# Interface mutations in a minibinder against a bacterial transcriptional regulator

The target was a bacterial transcriptional regulator, or possibly one domain of it.

Target sequence: MPEITRFYGIVIKMYFGDHLPPHFHAIYGEYVGMFNINTLEMIEGDLPKRAREMIIEWASKYQNELLDIWESQKFIRLPGLE

Starting binder sequence: QSVKEMYEEFKAIYEELKKRAERFDSRRVREIIEKIDRLVDYVDNTPLDDDELFIWVLFFKSLLRKLVEAINQ

In silico complex, binder last:
């Protein structure tokens, strides 16, 4: 359950062993969301609008790196959102 | 309250809600039930540490809230 990054109270995690599609989880307090890496849509969960906007902005910048982590199963940290 | 206890409590709440929800002929209700059933199956059959389990408990809570809303509209 490695942490990929965190910013503004949001924690981004990916899980080894999950079956399709490529995804990540975002945790914000007691809110949680699951995001498709390819589409950047929230598949499940509830997050405040501003948190979702920051998560999508971050994920769009690092989308290729997220896919690389998913495919390689090598968990590395990424930069947060400035 | 431990994360495992929270999960088991949510399962008990869900089993009661499911009995009532299955009386509804609603696509939204059916879709939420399918998602919860998949979540429960995954959690029950996957070794998860407390941090991983907590994340799934948060998803379970979100889905239960949506189910309650769907059957009470």
């Amino acid at each position: 359950m490695p942490e990929i990054t965190r910013f503004y109270g949001i924690v981004i995690k990916m899980y080894f062993g999950d079956h399709l599609p490529p995804h990540f989880h975002a945790i914000y307090g007691e809110y949680v969301g699951m995001f498709n890496i390819n589409t950047l849509e929230m598949i499940e969960g509830d997050l405040p609008k501003r948190a979702r906007e920051m998560i999508i902005e971050w994920a769009s910048k690092y989308q290729n790196e997220l896919l690389d982590i998913w495919e390689s199963q090598k968990f590395i940290r990424l930069p947060g959102l400035e | 309250q431990s994360v495992k206890e929270m999960y088991e409590e949510f399962k008990a709440i869900y089993e009661e809600l499911k009995k009532r929800a299955e009386r509804f002929d609603s696509r939204r209700v059916r879709e939420i039930i399918e998602k919860i059933d998949r979540l429960v199956d995954y959690v029950d059959n996957t070794p998860l540490d407390d941090d991983e389990l907590f994340i799934w408990v948060l998803f379970f809570k979100s889905l239960l809230r949506k189910l309650v809303e769907a059957i009470n509209q």

All structures and binding outcomes here are predictions from modelled interfaces, not measurements.

## Helix 3 and its surroundings

The first candidate combined Ile55→Thr, Phe59→Val and Lys66→Tyr in binder helix 3, and the predicted call was far worse than the starting design, which remained the reference (the best design so far). Ile55 had rested against target His25 and Ile27, Phe59 had covered a strand surface including His25, Val32 and Met34, and Lys66 had formed salt bridges with target Glu44 and Asp46. Lost bulk and charge may both have mattered, but no reliable pose emerged.

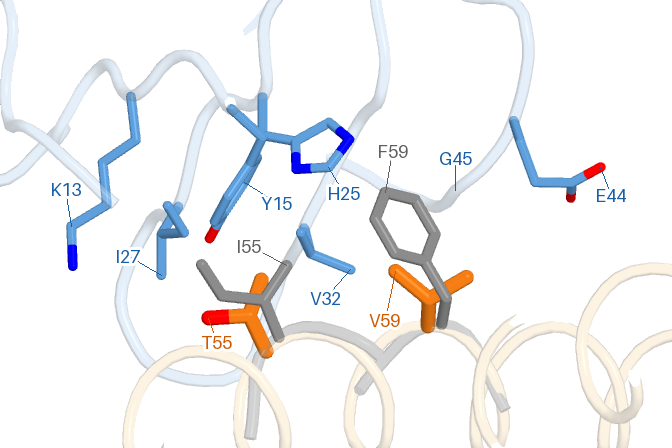
Phe59→Val and Ile55→Thr are overlaid on the reference pose near target His25, Ile27 and Val32, with old side chains gray, new ones orange and target residues blue. These views use one predicted model apiece and draw its polar contacts as dashes; the text counts only contacts that most of the models share.

The predicted effect of Lys35→Tyr, Leu58→Asn and Phe59→Leu was a large reduction in binding. Lys35, in helix 2, had paired with target Glu44, and Leu58 had lain against target Glu30 and Val32. The candidate could not be placed confidently, perhaps because it gave up both a charge pair and nonpolar surface.

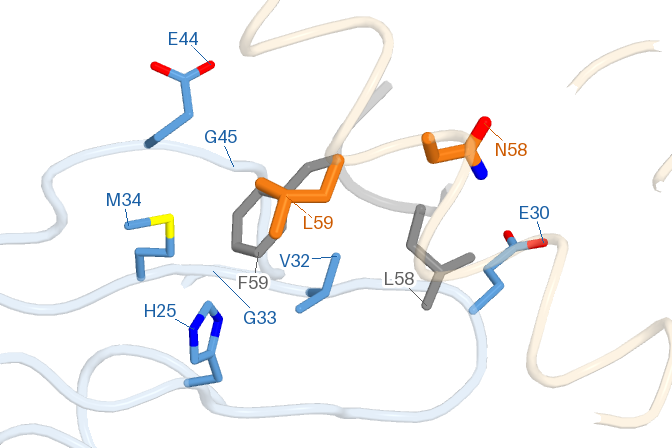
Phe59→Leu and Leu58→Asn are shown with target His25, Glu30, Val32 and Met34.

Following Asp49→Ser, Asp51→Glu and Arg65→Leu, computed affinity decreased sharply, and the pose was uncertain. Neither Asp49, in a loop, nor Asp51, in helix 3, had a steady partner at this stage. Arg65 had formed a salt bridge with target Asp46, which leucine cannot do, making it a plausible but unproven cause.

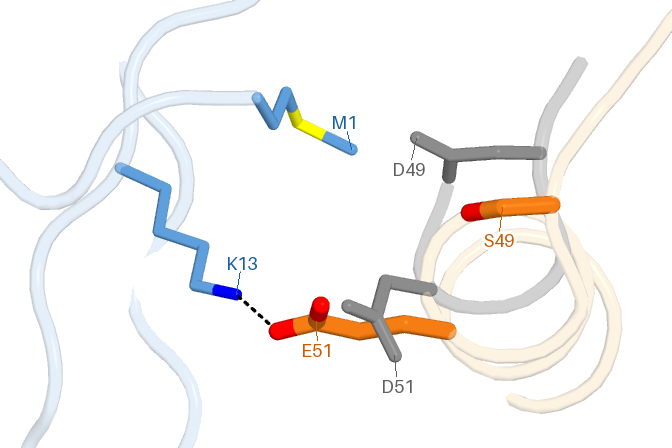
Asp51→Glu and Asp49→Ser are shown with target Met1 and Lys13.

When edited by Ser2→Thr, the binder was expected to bind about as strongly as before. Neither small hydroxyl side chain engaged the target steadily from this loop, and the starting design remained the reference.

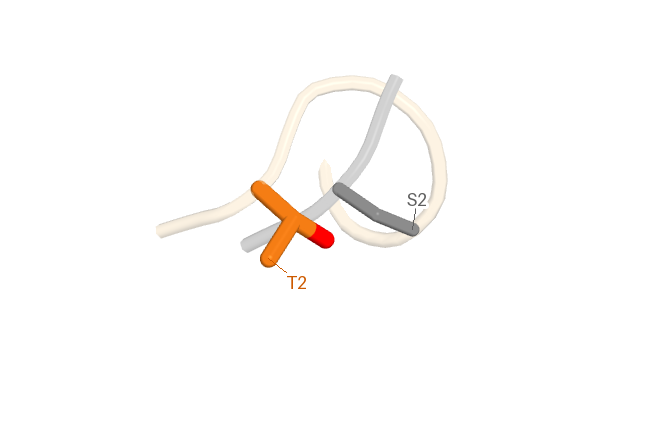
Ser2→Thr is shown with no target residue close enough to draw.

## Around target Asp18, His19 and His25

Glu52→Lys, Trp56→Tyr and Phe59→His, all in helix 3, were annotated as probably giving a better binder. Glu52 had only grazed target Met1 and Tyr15, whereas Lys52 lay against Tyr15 and formed a salt bridge with target Asp18. Trp56 had contacted target His25 and Met34; Tyr56 kept His25 and added hydrogen bonds to target Asp18 and His19. His59 still covered target Val32, Gly33 and Met34, gave up Glu44 and Gly45, and hydrogen-bonded to His25.

Nearby, binder Ser62 exchanged its hydrogen bond to target Asp46 for simple packing. Rings able to hydrogen-bond appeared to suit this partly polar surface, although their contribution could not be separated from the charge reversal. All three mutations entered the reference.

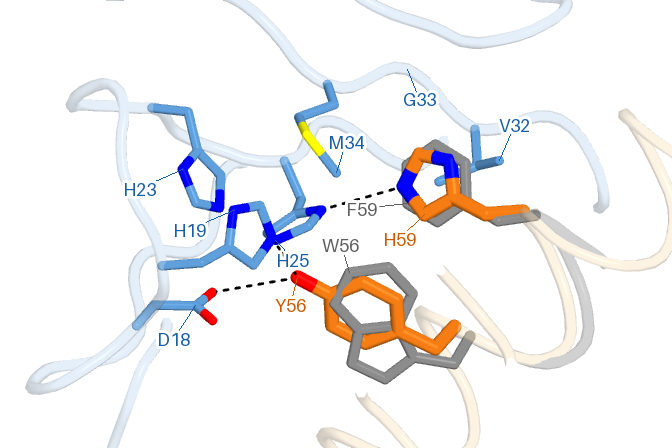
Phe59→His and Trp56→Tyr are shown with target Asp18, His19, His25 and Met34.

For Tyr42→His, Tyr56→Leu and His59→Arg, the predicted call was far worse, with no dependable pose. Tyr42, in helix 2, had hydrogen-bonded to target Asp18 and leaned on His19. Leucine could not make the hydrogen bonds of Tyr56, and a long, charged arginine may have fitted poorly where His59 had met the target strands.

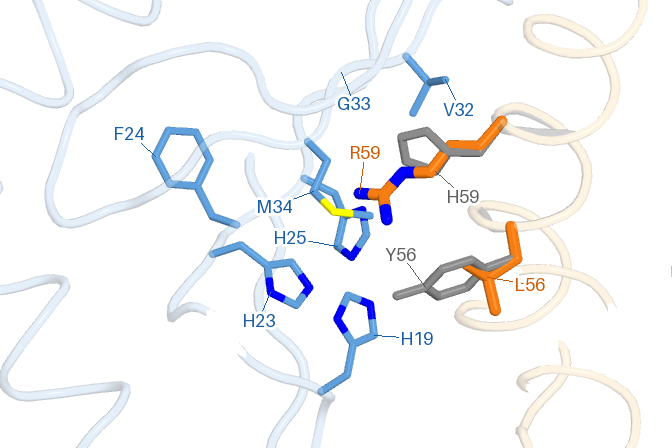
His59→Arg and Tyr56→Leu are overlaid on the reference pose near target His19, His25, Val32 and Met34.

## The charged contacts and the surface around target Tyr15

The modelled effect of Lys35→Thr, Lys61→Arg and Arg65→His was a large reduction in binding. The original residues had formed salt bridges with target Glu44, Glu30 and Asp46, respectively. No trustworthy pose was obtained, but reduced positive charge opposite these acids was a likely explanation.

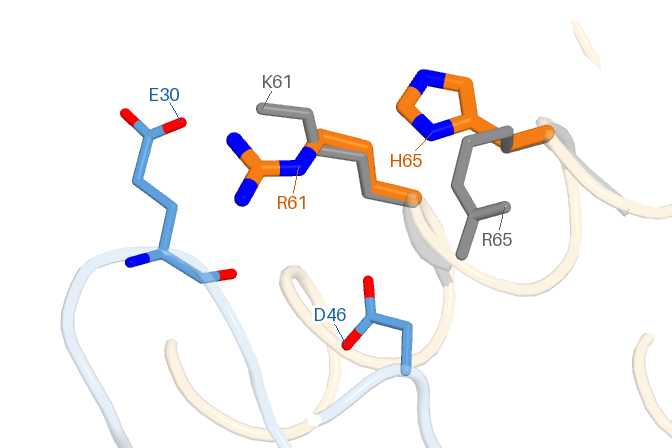
Lys61→Arg and Arg65→His are overlaid on the reference pose near target Glu30 and Asp46.

Predicted affinity following Asp51→Glu alone decreased. In the current reference, Asp51 paired with target Lys13 and hydrogen-bonded to Tyr15. Glu51 kept the salt bridge and touched target Met1 but lost the hydrogen bond, suggesting that side-chain length mattered even with charge preserved.

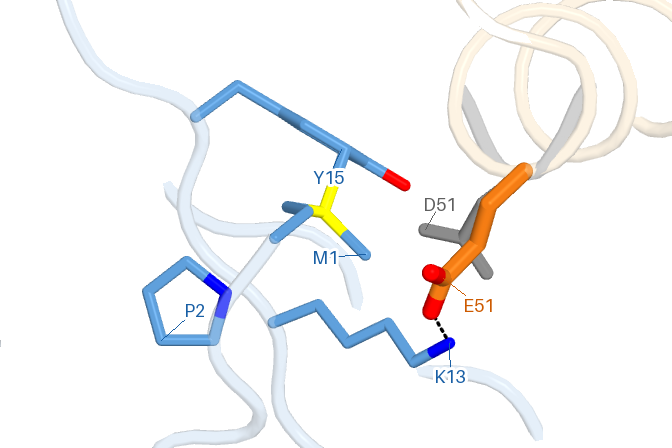
Asp51→Glu is shown with target Met1, Pro2, Lys13 and Tyr15.

With Ile55→Leu and Lys61→Gly, the binder was expected to bind much less strongly, and its placement was unresolved. Ile55 had fitted against target Tyr15, His25 and Ile27, where leucine would present a different shape. Glycine removed the side chain that paired with target Glu30 and may also have loosened helix 3.

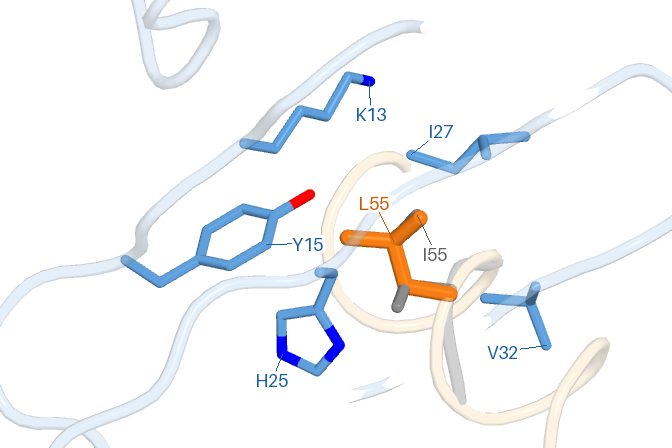
Ile55→Leu is overlaid on the reference pose near target Tyr15, His25 and Ile27.

Glu9→Ala, Lys35→Arg and Ile71→Met were annotated in the prediction as a probable improvement, and all were carried forward. Arg35 retained the salt bridge to target Glu44, while positions 9 (helix 1) and 71 (helix 3) had no steady target contact before or after. Arginine can engage a carboxylate through two nitrogens, but the contacts did not explain the gain.

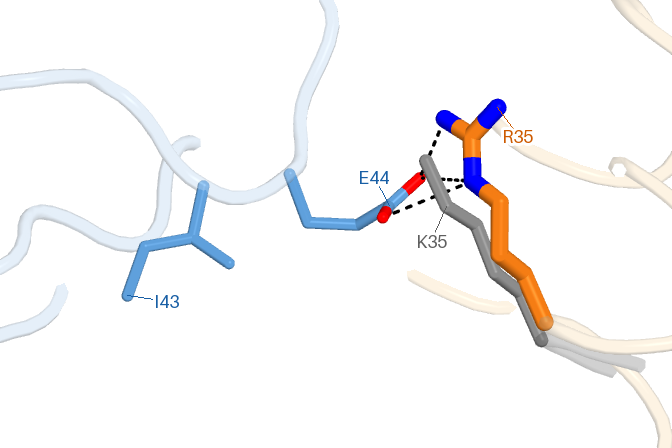
Lys35→Arg is shown with target Ile43 and Glu44.

For Tyr42→Lys and Asp51→Val, the computed call was far worse, and no reliable complex emerged. Lysine lacked the phenol group that had met target Asp18 and His19, and valine lacked the carboxylate that had linked target Lys13 and Tyr15. Either loss could have been responsible.

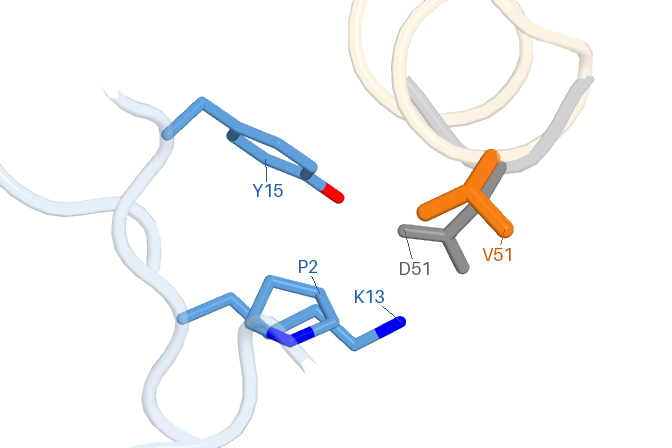
Asp51→Val is overlaid on the reference pose near target Pro2, Lys13 and Tyr15.

The predicted effect of Ile55→Val on binding was an improvement, and this candidate became the reference. Though one carbon smaller, valine kept the contacts with target Tyr15, His25 and Ile27; elsewhere, binder Lys66 lost its salt bridge to target Glu44. The site may have accommodated a compact β-branched residue more easily, although no new contact accounted for the result.

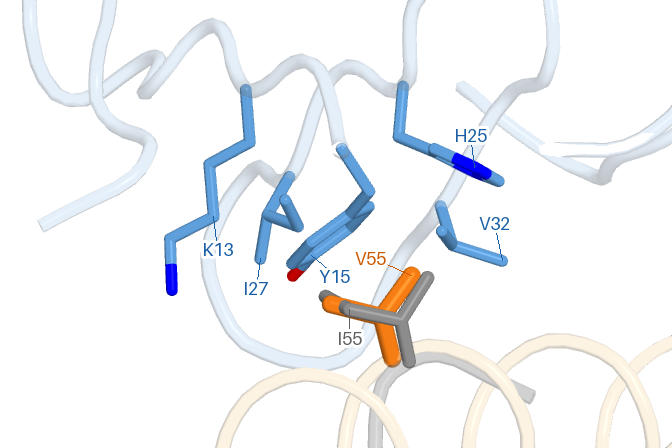
Ile55→Val is shown with target Tyr15, His25 and Ile27.

## The periphery and the helix 3 face

Following Glu16→Val, computed affinity was roughly maintained. Neither residue made lasting contact with the target from this helix 1 position, and the mutation was not kept.

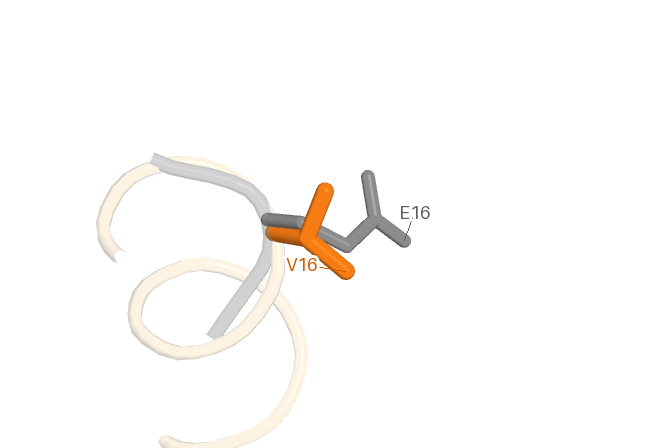
Glu16→Val is shown with no target residue near enough to appear.

Edited by Lys61→Arg alone, the binder was expected to bind about as strongly, and the reference stood. The salt bridge to target Glu30 became a hydrogen bond to its backbone, and binder Lys66 regained its pairing with target Glu44. This tolerance suggested that the earlier loss involving Lys61→Arg owed more to Lys35→Thr, Arg65→His or both.

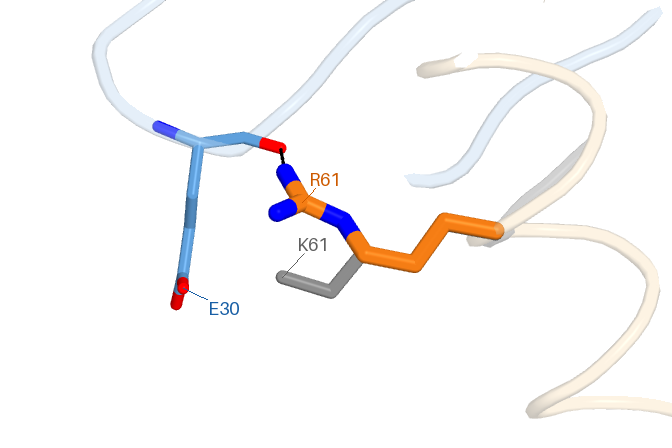
Lys61→Arg is shown with target Glu30.

Asp51→Ile with Ser62→Lys was annotated as a much worse predicted binder, without a credible pose. Isoleucine could not reproduce the polar links to target Lys13 and Tyr15. Ser62 had sat against target Asp46, where lysine offered a complementary charge but possibly too much bulk; the two effects were not separated.

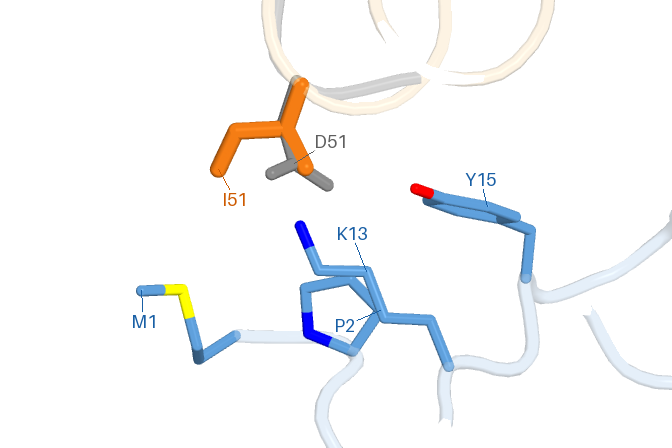
Asp51→Ile is overlaid on the reference pose near target Lys13 and Tyr15.

For Val55→Thr and Glu69→Arg, the predicted call was better, and both were retained. Threonine, similar to valine in shape, still touched target Tyr15 and His25, lost Ile27 and added a hydrogen bond to Tyr15. Binder Asp51 also gained a backbone hydrogen bond with that tyrosine. Position 69, in helix 3, had no steady partner in either form, so the new hydroxyl was an attractive explanation, though not an isolated one. Thr55 had also appeared in the first candidate, whose loss may therefore have reflected its other mutations or its different background.

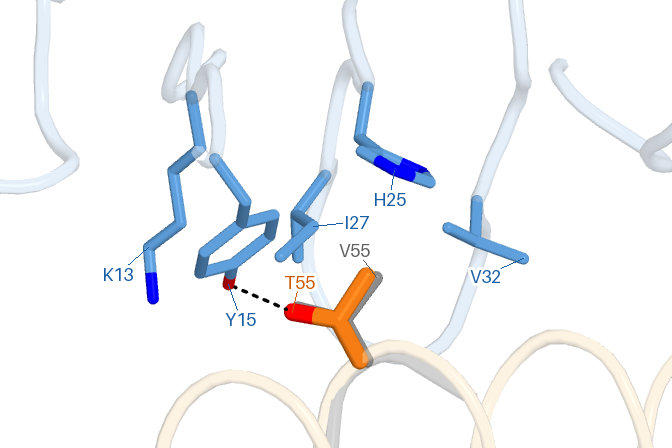
Val55→Thr is shown with target Tyr15, His25 and Ile27.

## The interface as a whole

This last candidate was the best overall, with a confidently modelled interface and far better predicted binding than the starting design.

Final binder sequence: QSVKEMYEAFKAIYEELKKRAERFDSRRVREIIERIDRLVDYVDNTPLDDDKLFTYVLHFKSLLRKLVRAMNQ

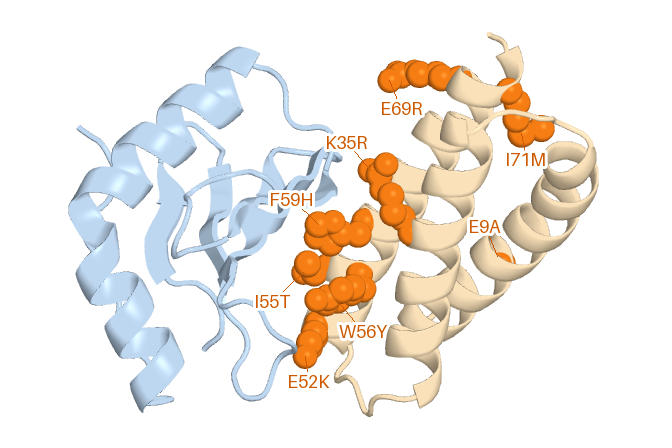
The final complex is shown with the target pale blue, the binder pale orange and side chains that differ from the start as orange spheres.

The predictions favored an interface carried by helix 3, with packing residues that also hydrogen-bond: compact Thr55 against target Tyr15, Tyr56 against target Asp18, His19 and His25, and His59 across target His25, Val32 and Met34. Binder Tyr42 added a second phenol from helix 2, and Leu58 supplied nonpolar contact with target Ile27 and Val32.

They also favored matched charges around this center: a short acid at binder position 51 for target Lys13, and basic residues at 35, 52 and 65 for target Glu44, Asp18 and Asp46, respectively. Binder Ser62, Leu63 and Lys66 completed the contact with the target's Glu44–Asp46 segment.

The predictions argued against lengthening Asp51. They also disfavored combinations that made position 51 hydrophobic, removed the ring at 42, 56 or 59, or stripped positive charge facing the target's acids, although none of these changes was tested alone. Single mutations away from the interface made little predicted difference.